Substitutions in a minibinder against a RidA family protein

The target is a RidA family protein from Chloroflexota.

Target sequence: MKYEKYSTNTTWEELAGFSRAVKVNNTVYTSGTTVTEIDLKNGITSVKAQSLRCLEIIESALKSFNATKEDIIYTRIYIDDDNDWEQAAMSHKSFFGNLCPANTLVKAGIIGDGLKVEIEAIAVIGD

Starting binder sequence: NLAIRRLRELAAFARKNSAPPSEEAIVRAITAFTLPQDPGGQALRALLENPGDEEAFQRVRELTAKLSPEEKRAFANMLDNLVKELEAQ

In silico complex, binder last:
Amino acid sequence: MKYEKYSTNTTWEELAGFSRAVKVNNTVYTSGTTVTEIDLKNGITSVKAQSLRCLEIIESALKSFNATKEDIIYTRIYIDDDNDWEQAAMSHKSFFGNLCPANTLVKAGIIGDGLKVEIEAIAVIGD
Amino acid sequence: NLAIRRLRELAAFARKNSAPPSEEAIVRAITAFTLPQDPGGQALRALLENPGDEEAFQRVRELTAKLSPEEKRAFANMLDNLVKELEAQ
Repeated sequence: MKYEKYSTNTTWEELAGFSRAVKVNNTVYTSGTTVTEIDLKNGITSVKAQSLRCLEIIESALKSFNATKEDIIYTRIYIDDDNDWEQAAMSHKSFFGNLCPANTLVKAGIIGDGLKVEIEAIAVIGD
Repeated sequence: NLAIRRLRELAAFARKNSAPPSEEAIVRAITAFTLPQDPGGQALRALLENPGDEEAFQRVRELTAKLSPEEKRAFANMLDNLVKELEAQ
């Protein structure tokens, strides 16, 4: 089966052999997304800021397939500290408003110093 | 170095009508200029690849002028950090 790939050409994508997002038929899957070290240096450090940045990076990846945030049907949010669950949930609500995609919010160790949030998404493009 | 000079010019331009940024403004400004699907990300990348590209420089400047005061400060700070990275090389 052929599928379309979107890459931002980071070192991690090359070293670990993955794409930023892939599309099969009308369904788009994004990789797990964190903020970058440069984002941290620029002050994107809180759970709220990291959550919003991750979702905007995901939304940008979806644009490569002509998909929008309205097409997102599922998100999974990983948080490093379970005390941050409310801020992560509120940030997700702030981004999606009444779109209400299906969601999993779970505690997991996140790889990288200062990284508090990782998010992945599935979008389905309608006709 | 021409790249550093142009980034400093853009940072100074952004700061003139700027205000201390909220976290949301930081996210919006950085996103507007760092992602390949956005006009700002495309323009800034083009300028960094060819610092003599007047069209890219003017495009970054035009997009900077459209930022809110808080976003202008956030963008200026981002450019200062980028200059520091280039100077360390």

All structures here are computer models, and every effect on binding is predicted from them rather than measured.

1. Problem: In the starting binder, our first parent sequence, E23 in helix 2 hydrogen-bonds to target S46, and the loop residue L35 rests against target I57 and S60. What does E23->L/L35->T do? Solution: Predicted affinity is much lower, and the binder cannot be placed reliably on the target. Leucine cannot make the side-chain hydrogen bond, and threonine has less reach than the leucine it replaces, so either substitution could be responsible.

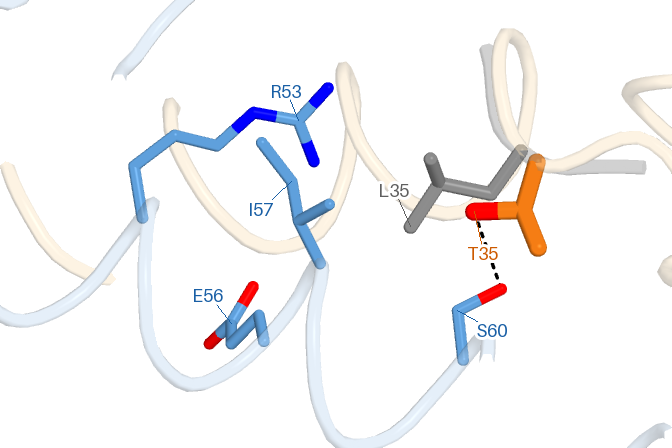
L35->T beside target R53, E56, I57 and S60, with the old side chain in gray, the new one in orange and target residues in blue. The close-ups each come from a single predicted structure, whose polar contacts are dashed; a bond that most other predictions lack is treated as absent in the text.

2. Problem: Binder E85, in helix 5, forms a salt bridge with target K41. How does the design E85->A compare with the parent sequence? Solution: The substitution is predicted to be harmless, though it brings no gain and is not kept. A85 has no lasting contact with the target, which suggests that the salt bridge contributes little.

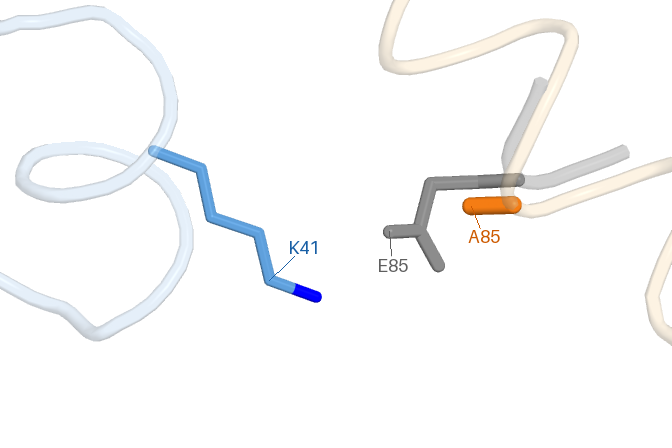
E85->A shown with target K41.

3. Problem: One turn earlier in the same helix, binder N81 hydrogen-bonds to target N42. What follows from N81->Y? Solution: The modelled interaction gets weaker. The tyrosine lies against target I38 and K41, while both the bond to N42 and the E85 salt bridge disappear. Since design 2 gives up that bridge without harm, the lost hydrogen bond or the bulk of the ring is the likelier cause.

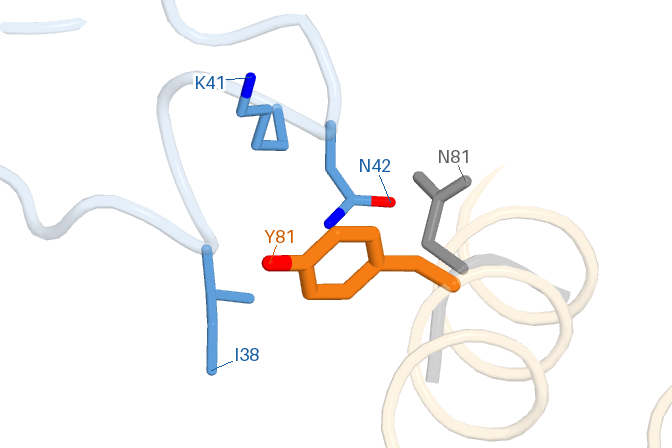
N81->Y with target I38, K41 and N42.

4. Problem: In the binder's loop, P36 grazes target Y6, and Q37 sits against target S60, K63 and S64. Where does P36->M/Q37->S leave predicted affinity? Solution: It is lower. M36 finds no steady partner, and S37 touches and hydrogen-bonds to S60 but no longer reaches K63 or S64. The smaller footprint may be to blame, or the loop may miss the rigidity of proline.

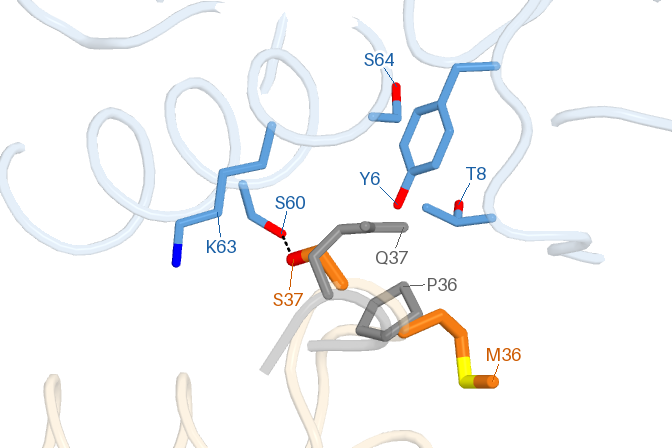
Q37->S and P36->M near target Y6, T8, S60, K63 and S64.

5. Problem: Binder L35 touches target I57 and S60, and binder E85 pairs with target K41. What happens with L35->E/E85->I? Solution: Predicted affinity is higher, and this design becomes the parent sequence. E35 keeps both of leucine's contacts and adds a salt bridge to target R53, whereas I85 makes no steady contact. Binder V27 also gains contact with target E56, and binder Q37 with target Y6. Glutamate plausibly suits this spot because its carbon stem can pack while its charged tip meets the arginine, although neither substitution is tested alone.

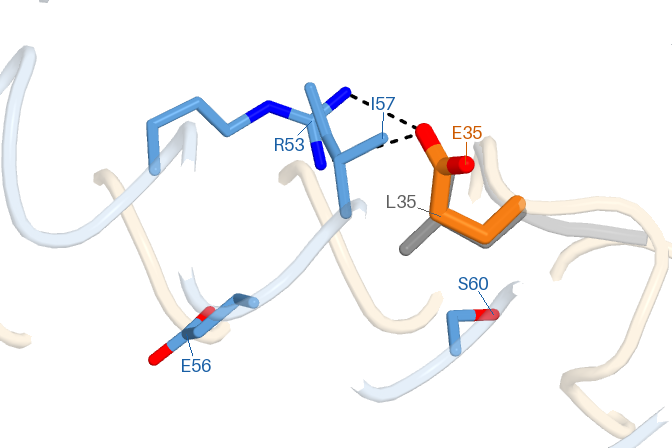
L35->E among target R53, E56, I57 and S60.

6. Problem: Binder M78, in helix 5, leans on target N42. What is the effect of M78->F? Solution: The modelled interaction is about as strong as before, and methionine stays. F78 still touches N42 and also reaches target I38. There seems to be room for an aromatic ring, but the extra contact brings no clear benefit.

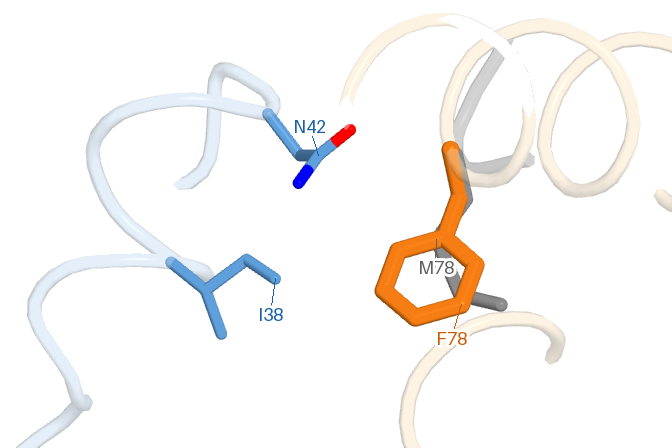
M78->F next to target I38 and N42.

7. Problem: In helix 2, binder E24 makes a salt bridge with target K48. How does E24->I fare? Solution: Predicted affinity is essentially unchanged, so the parent sequence stands. Isoleucine cannot pair with a charge, yet it packs against K48. Lysine has a long hydrocarbon stem, and nonpolar contact with it may make up for the lost bridge.

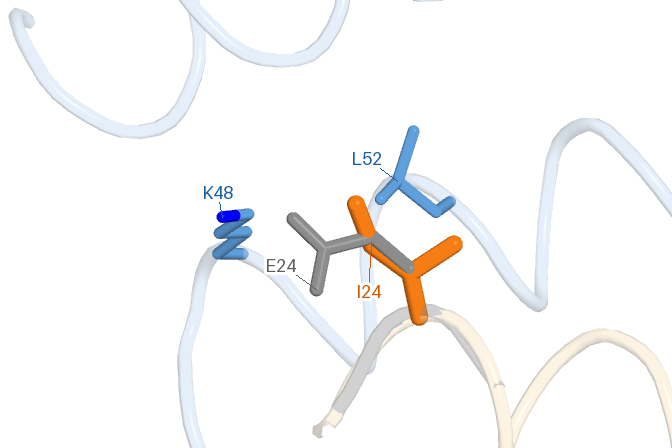
E24->I with target K48 and L52.

8. Problem: Binder E35 pairs with target R53 and touches I57 and S60, while binder M78 contacts target N42. What comes of E35->Q/M78->Q? Solution: The pair is predicted to be very harmful, and no trustworthy pose emerges. Glutamine removes the charge at 35 and makes 78 more polar. Lost charge alone is an incomplete explanation, since the starting binder docks with an uncharged leucine at 35. The loss of a hydrophobic side chain at 78 may matter too.

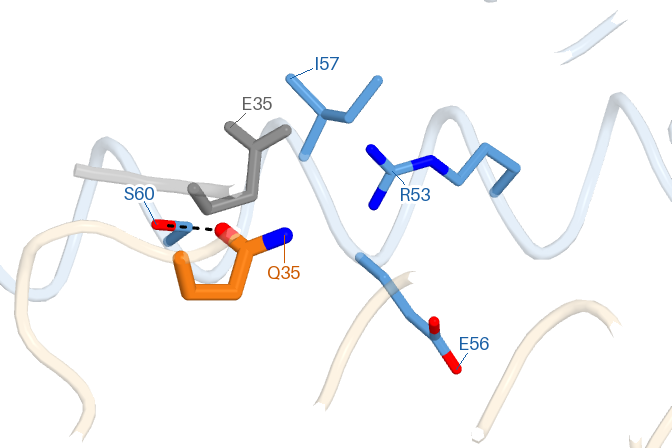
E35->Q facing target R53, E56, I57 and S60.

9. Problem: Binder E24 pairs with target K48. In the loop, binder D38 hydrogen-bonds to target S60 and forms a salt bridge with target K63. What does E24->N/D38->L change? Solution: Predicted affinity is lower. N24 only brushes target K48 and L52, and L38 lies against K63 without either polar bond. Binder E35 picks up a hydrogen bond to S60, which apparently does not compensate for removing two salt bridges at once.

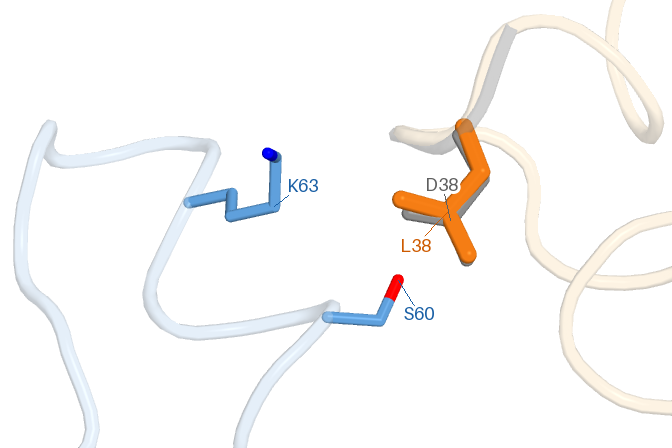
D38->L beside target S60 and K63.

10. Problem: In helix 2, binder R28 makes glancing contact with target E56, and binder T31 hydrogen-bonds to target R53 and E56 while packing against the latter. What is predicted for R28->K/T31->W? Solution: The modelled interaction gets much weaker, with no dependable placement of the binder. Lysine preserves the charge at 28, whereas tryptophan replaces a small hydroxyl-bearing side chain with a large ring. That makes position 31 the stronger suspect, though the two are not separated.

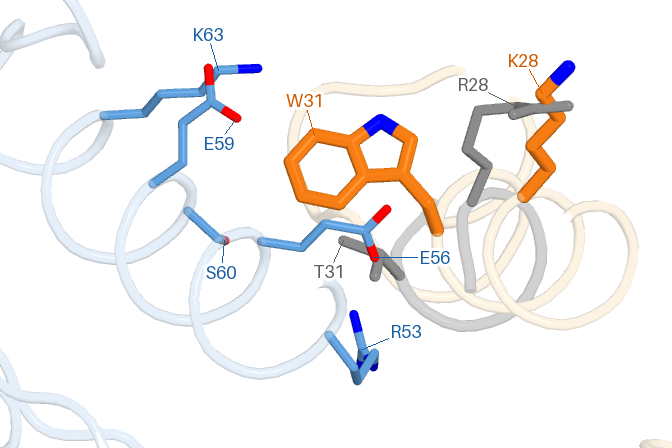
T31->W and R28->K with target R53, E56, E59, S60 and K63.

11. Problem: Binder D38 bonds to target S60 and K63, and binder N77, in helix 5, scarcely meets target N42. How does D38->G/N77->T turn out? Solution: Predicted affinity is far lower, and the binding pose is uncertain. Glycine removes both side-chain bonds and may loosen the loop. Threonine, which branches close to the backbone, could also disturb helix 5.

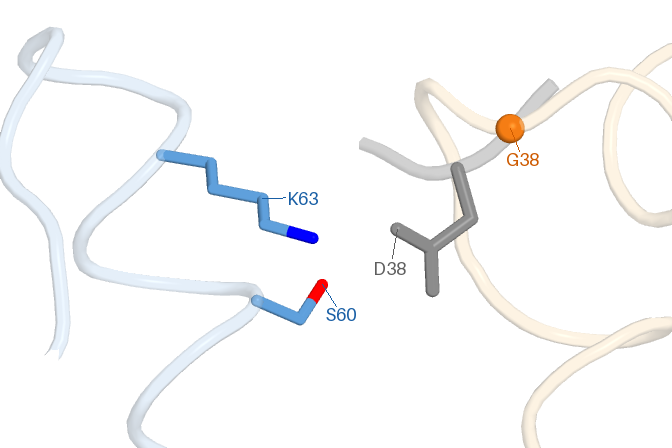
D38->G near target S60 and K63.

12. Problem: Binder E23 hydrogen-bonds to target S46. What does E23->S do on its own? Solution: This single substitution is predicted to be very harmful, leaving no reliable pose. Serine can form hydrogen bonds, but it is shorter and uncharged, so glutamate's reach or charge probably matters here. Losing E23 may likewise have been enough to undermine design 1.

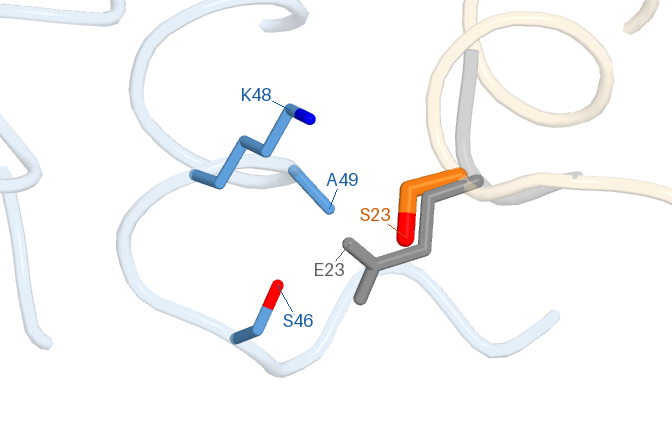
E23->S with target S46, K48 and A49.

13. Problem: The parent sequence still has E24 paired with target K48. How does E24->M compare? Solution: The modelled interaction gets weaker. M24 settles against target L52 and leaves K48. Taken with isoleucine in design 7 and asparagine in design 9, this suggests that position 24 needs firm contact with K48, through either charge or packing.

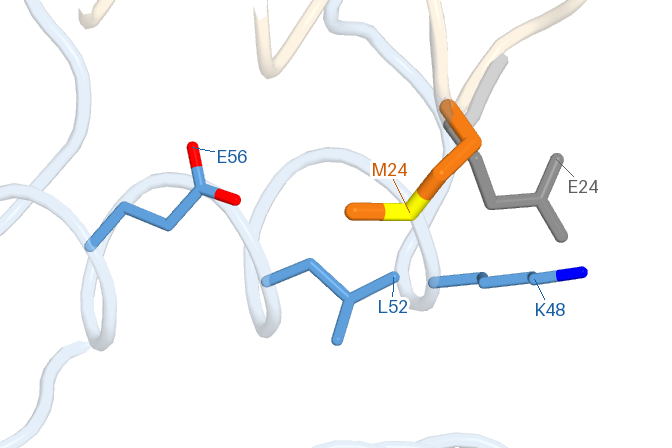
E24->M alongside target K48, L52 and E56.

14. Problem: Binder D38 has a hydrogen bond to target S60 and a salt bridge to target K63. What is the result of D38->E? Solution: The substitution is predicted to be helpful and joins L35->E/E85->I in the parent sequence. E38 retains both bonds and also packs against both residues. The additional methylene group probably lets the side chain lie along the target helix while presenting the same charge.

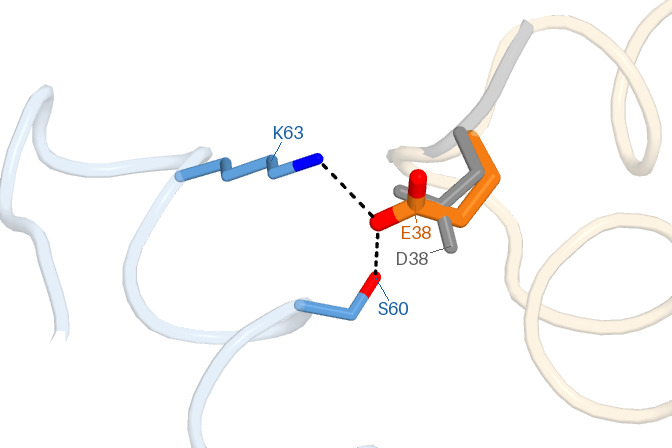
D38->E with target S60 and K63.

15. Problem: Binder E23 now touches target A49 as well as bonding to S46, and binder E38 engages target S60 and K63. What about E23->D/E38->R? Solution: Predicted affinity is much lower. D23 keeps both contacts, but R38 loses glutamate's bonds and brings a positive charge close to K63. Binder P36 also loses contact with target T8. Repulsion at 38 is the most visible explanation, although a cost from shortening residue 23 cannot be excluded.

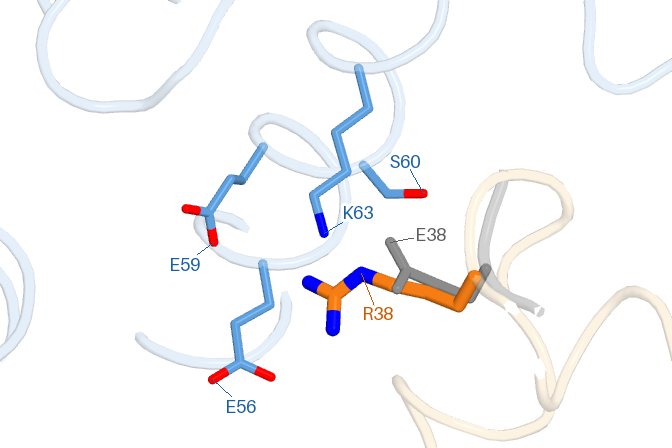
E38->R near target E56, E59, S60 and K63.

16. Problem: Binder T31 hydrogen-bonds to target R53 and E56, and binder E38 bonds to target S60 and K63. How does T31->I/E38->R perform? Solution: The modelled interaction gets far weaker, and the pose is unresolved. Isoleucine is branched like threonine but lacks its hydroxyl, and arginine again reverses the charge at 38. Because design 15 also carries R38, this result says little about isoleucine itself.

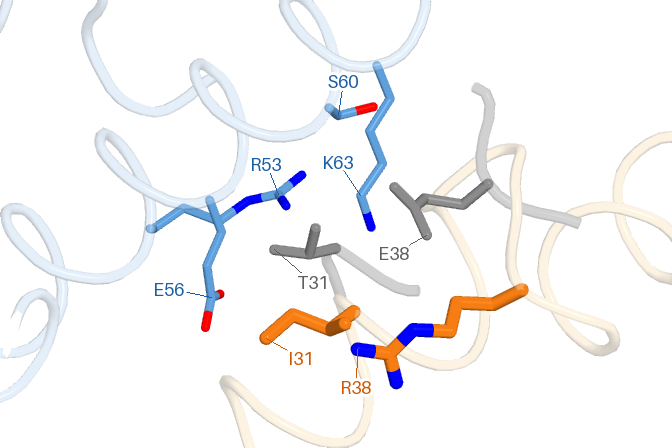
T31->I and E38->R with target R53, E56, S60 and K63.

17. Problem: Binder Q37 lies against target Y6, S60, K63 and S64, while binder R73, in helix 5, has no regular contact with the target. What does Q37->N/R73->E do? Solution: Predicted affinity is higher, and both substitutions enter the parent sequence. N37 still touches Y6 and K63, and it hydrogen-bonds to S64 and the backbone of S60. Binder E38 gives up its packing against K63 but keeps the salt bridge. The shorter amide seems well placed for bonding. E73 makes no steady contact, but it could contribute indirectly through charge or helix stability.

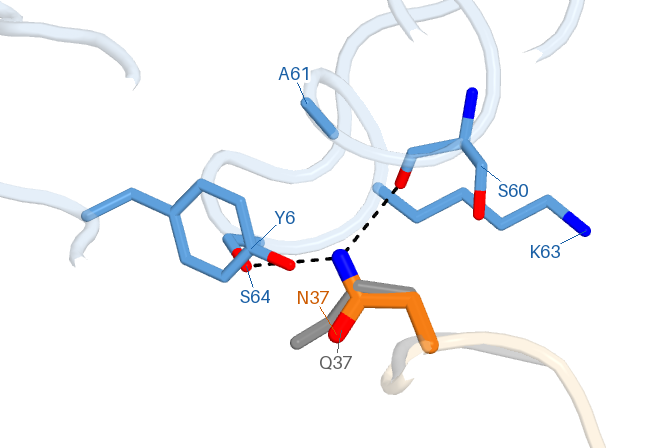
Q37->N among target Y6, S60, A61, K63 and S64.

18. Problem: Binder I30, in helix 2, packs against target N42 and I44, and binder N37 bonds to target S60 and S64. What is the outcome of I30->M/N37->G? Solution: The pair is predicted to be harmful and is not kept. M30 retains isoleucine's partners and adds target I38, D39 and R53, while G37 only skims target Y6, S60 and K63. Binder E24 also stops packing against target K48. The lost hydrogen bonds may outweigh methionine's wider contact, or methionine may itself fit less well.

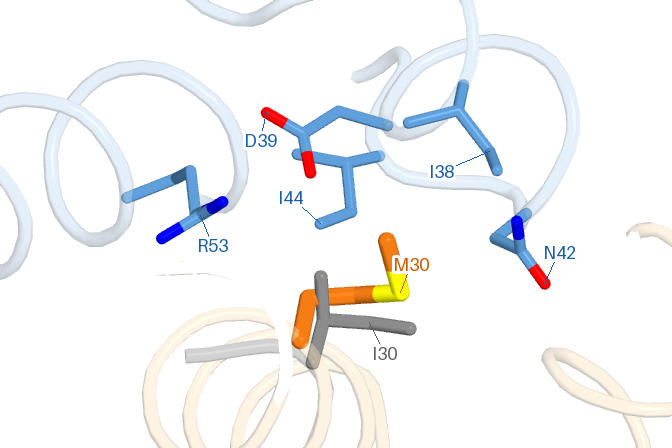
I30->M with target I38, D39, N42, I44 and R53.

The best design overall is design 17, which carries L35->E/Q37->N/D38->E/R73->E/E85->I. Its predicted affinity is much higher than that of the starting binder, and its interface is modelled with confidence.

Final binder sequence: NLAIRRLRELAAFARKNSAPPSEEAIVRAITAFTEPNEPGGQALRALLENPGDEEAFQRVRELTAKLSPEEKEAFANMLDNLVKILEAQ

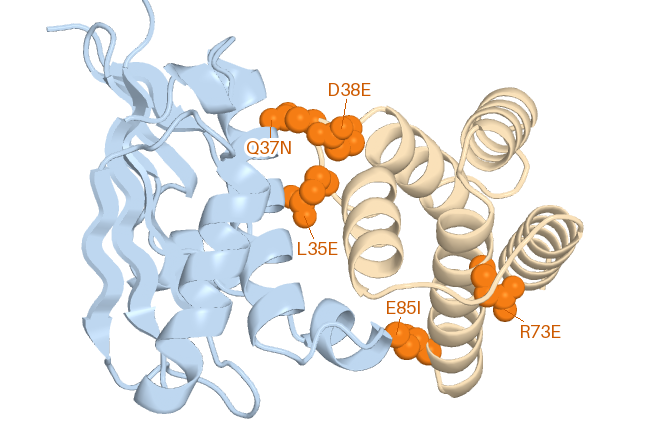
The final complex, with the target in pale blue, the binder in pale orange and the side chains that differ from the start as orange spheres.

The predictions favor a binder whose helix 2 and following loop carry the interface. In the helix, they favor glutamate at 23 for target S46, and a side chain at 24 that stays on target K48, either glutamate or isoleucine. Binder I26, V27 and I30 provide nonpolar packing around target I44, and T31 and T34 offer hydroxyls to target R53. Of these five, only 30 and 31 are varied, and never alone.

In the loop, the favored side chains combine packing with polar bonds: glutamate at 35 for target R53, asparagine at 37 for target S60 and S64, and glutamate at 38 for target S60 and K63. Only the last is supported by a single substitution. In helix 5, methionine or phenylalanine at 78 and asparagine at 81 suit target N42, while the salt bridge from 85 appears dispensable.

The predictions argue against serine at 23, methionine at 24 and tyrosine at 81. With less certainty, since the evidence comes from paired substitutions, they also discourage a positive charge facing target K63, a bulky or nonpolar residue at 31, and glycine at 37 or 38. Touching more of the target is not enough in these models: the favored designs preserve the key polar bonds and add contacts around them.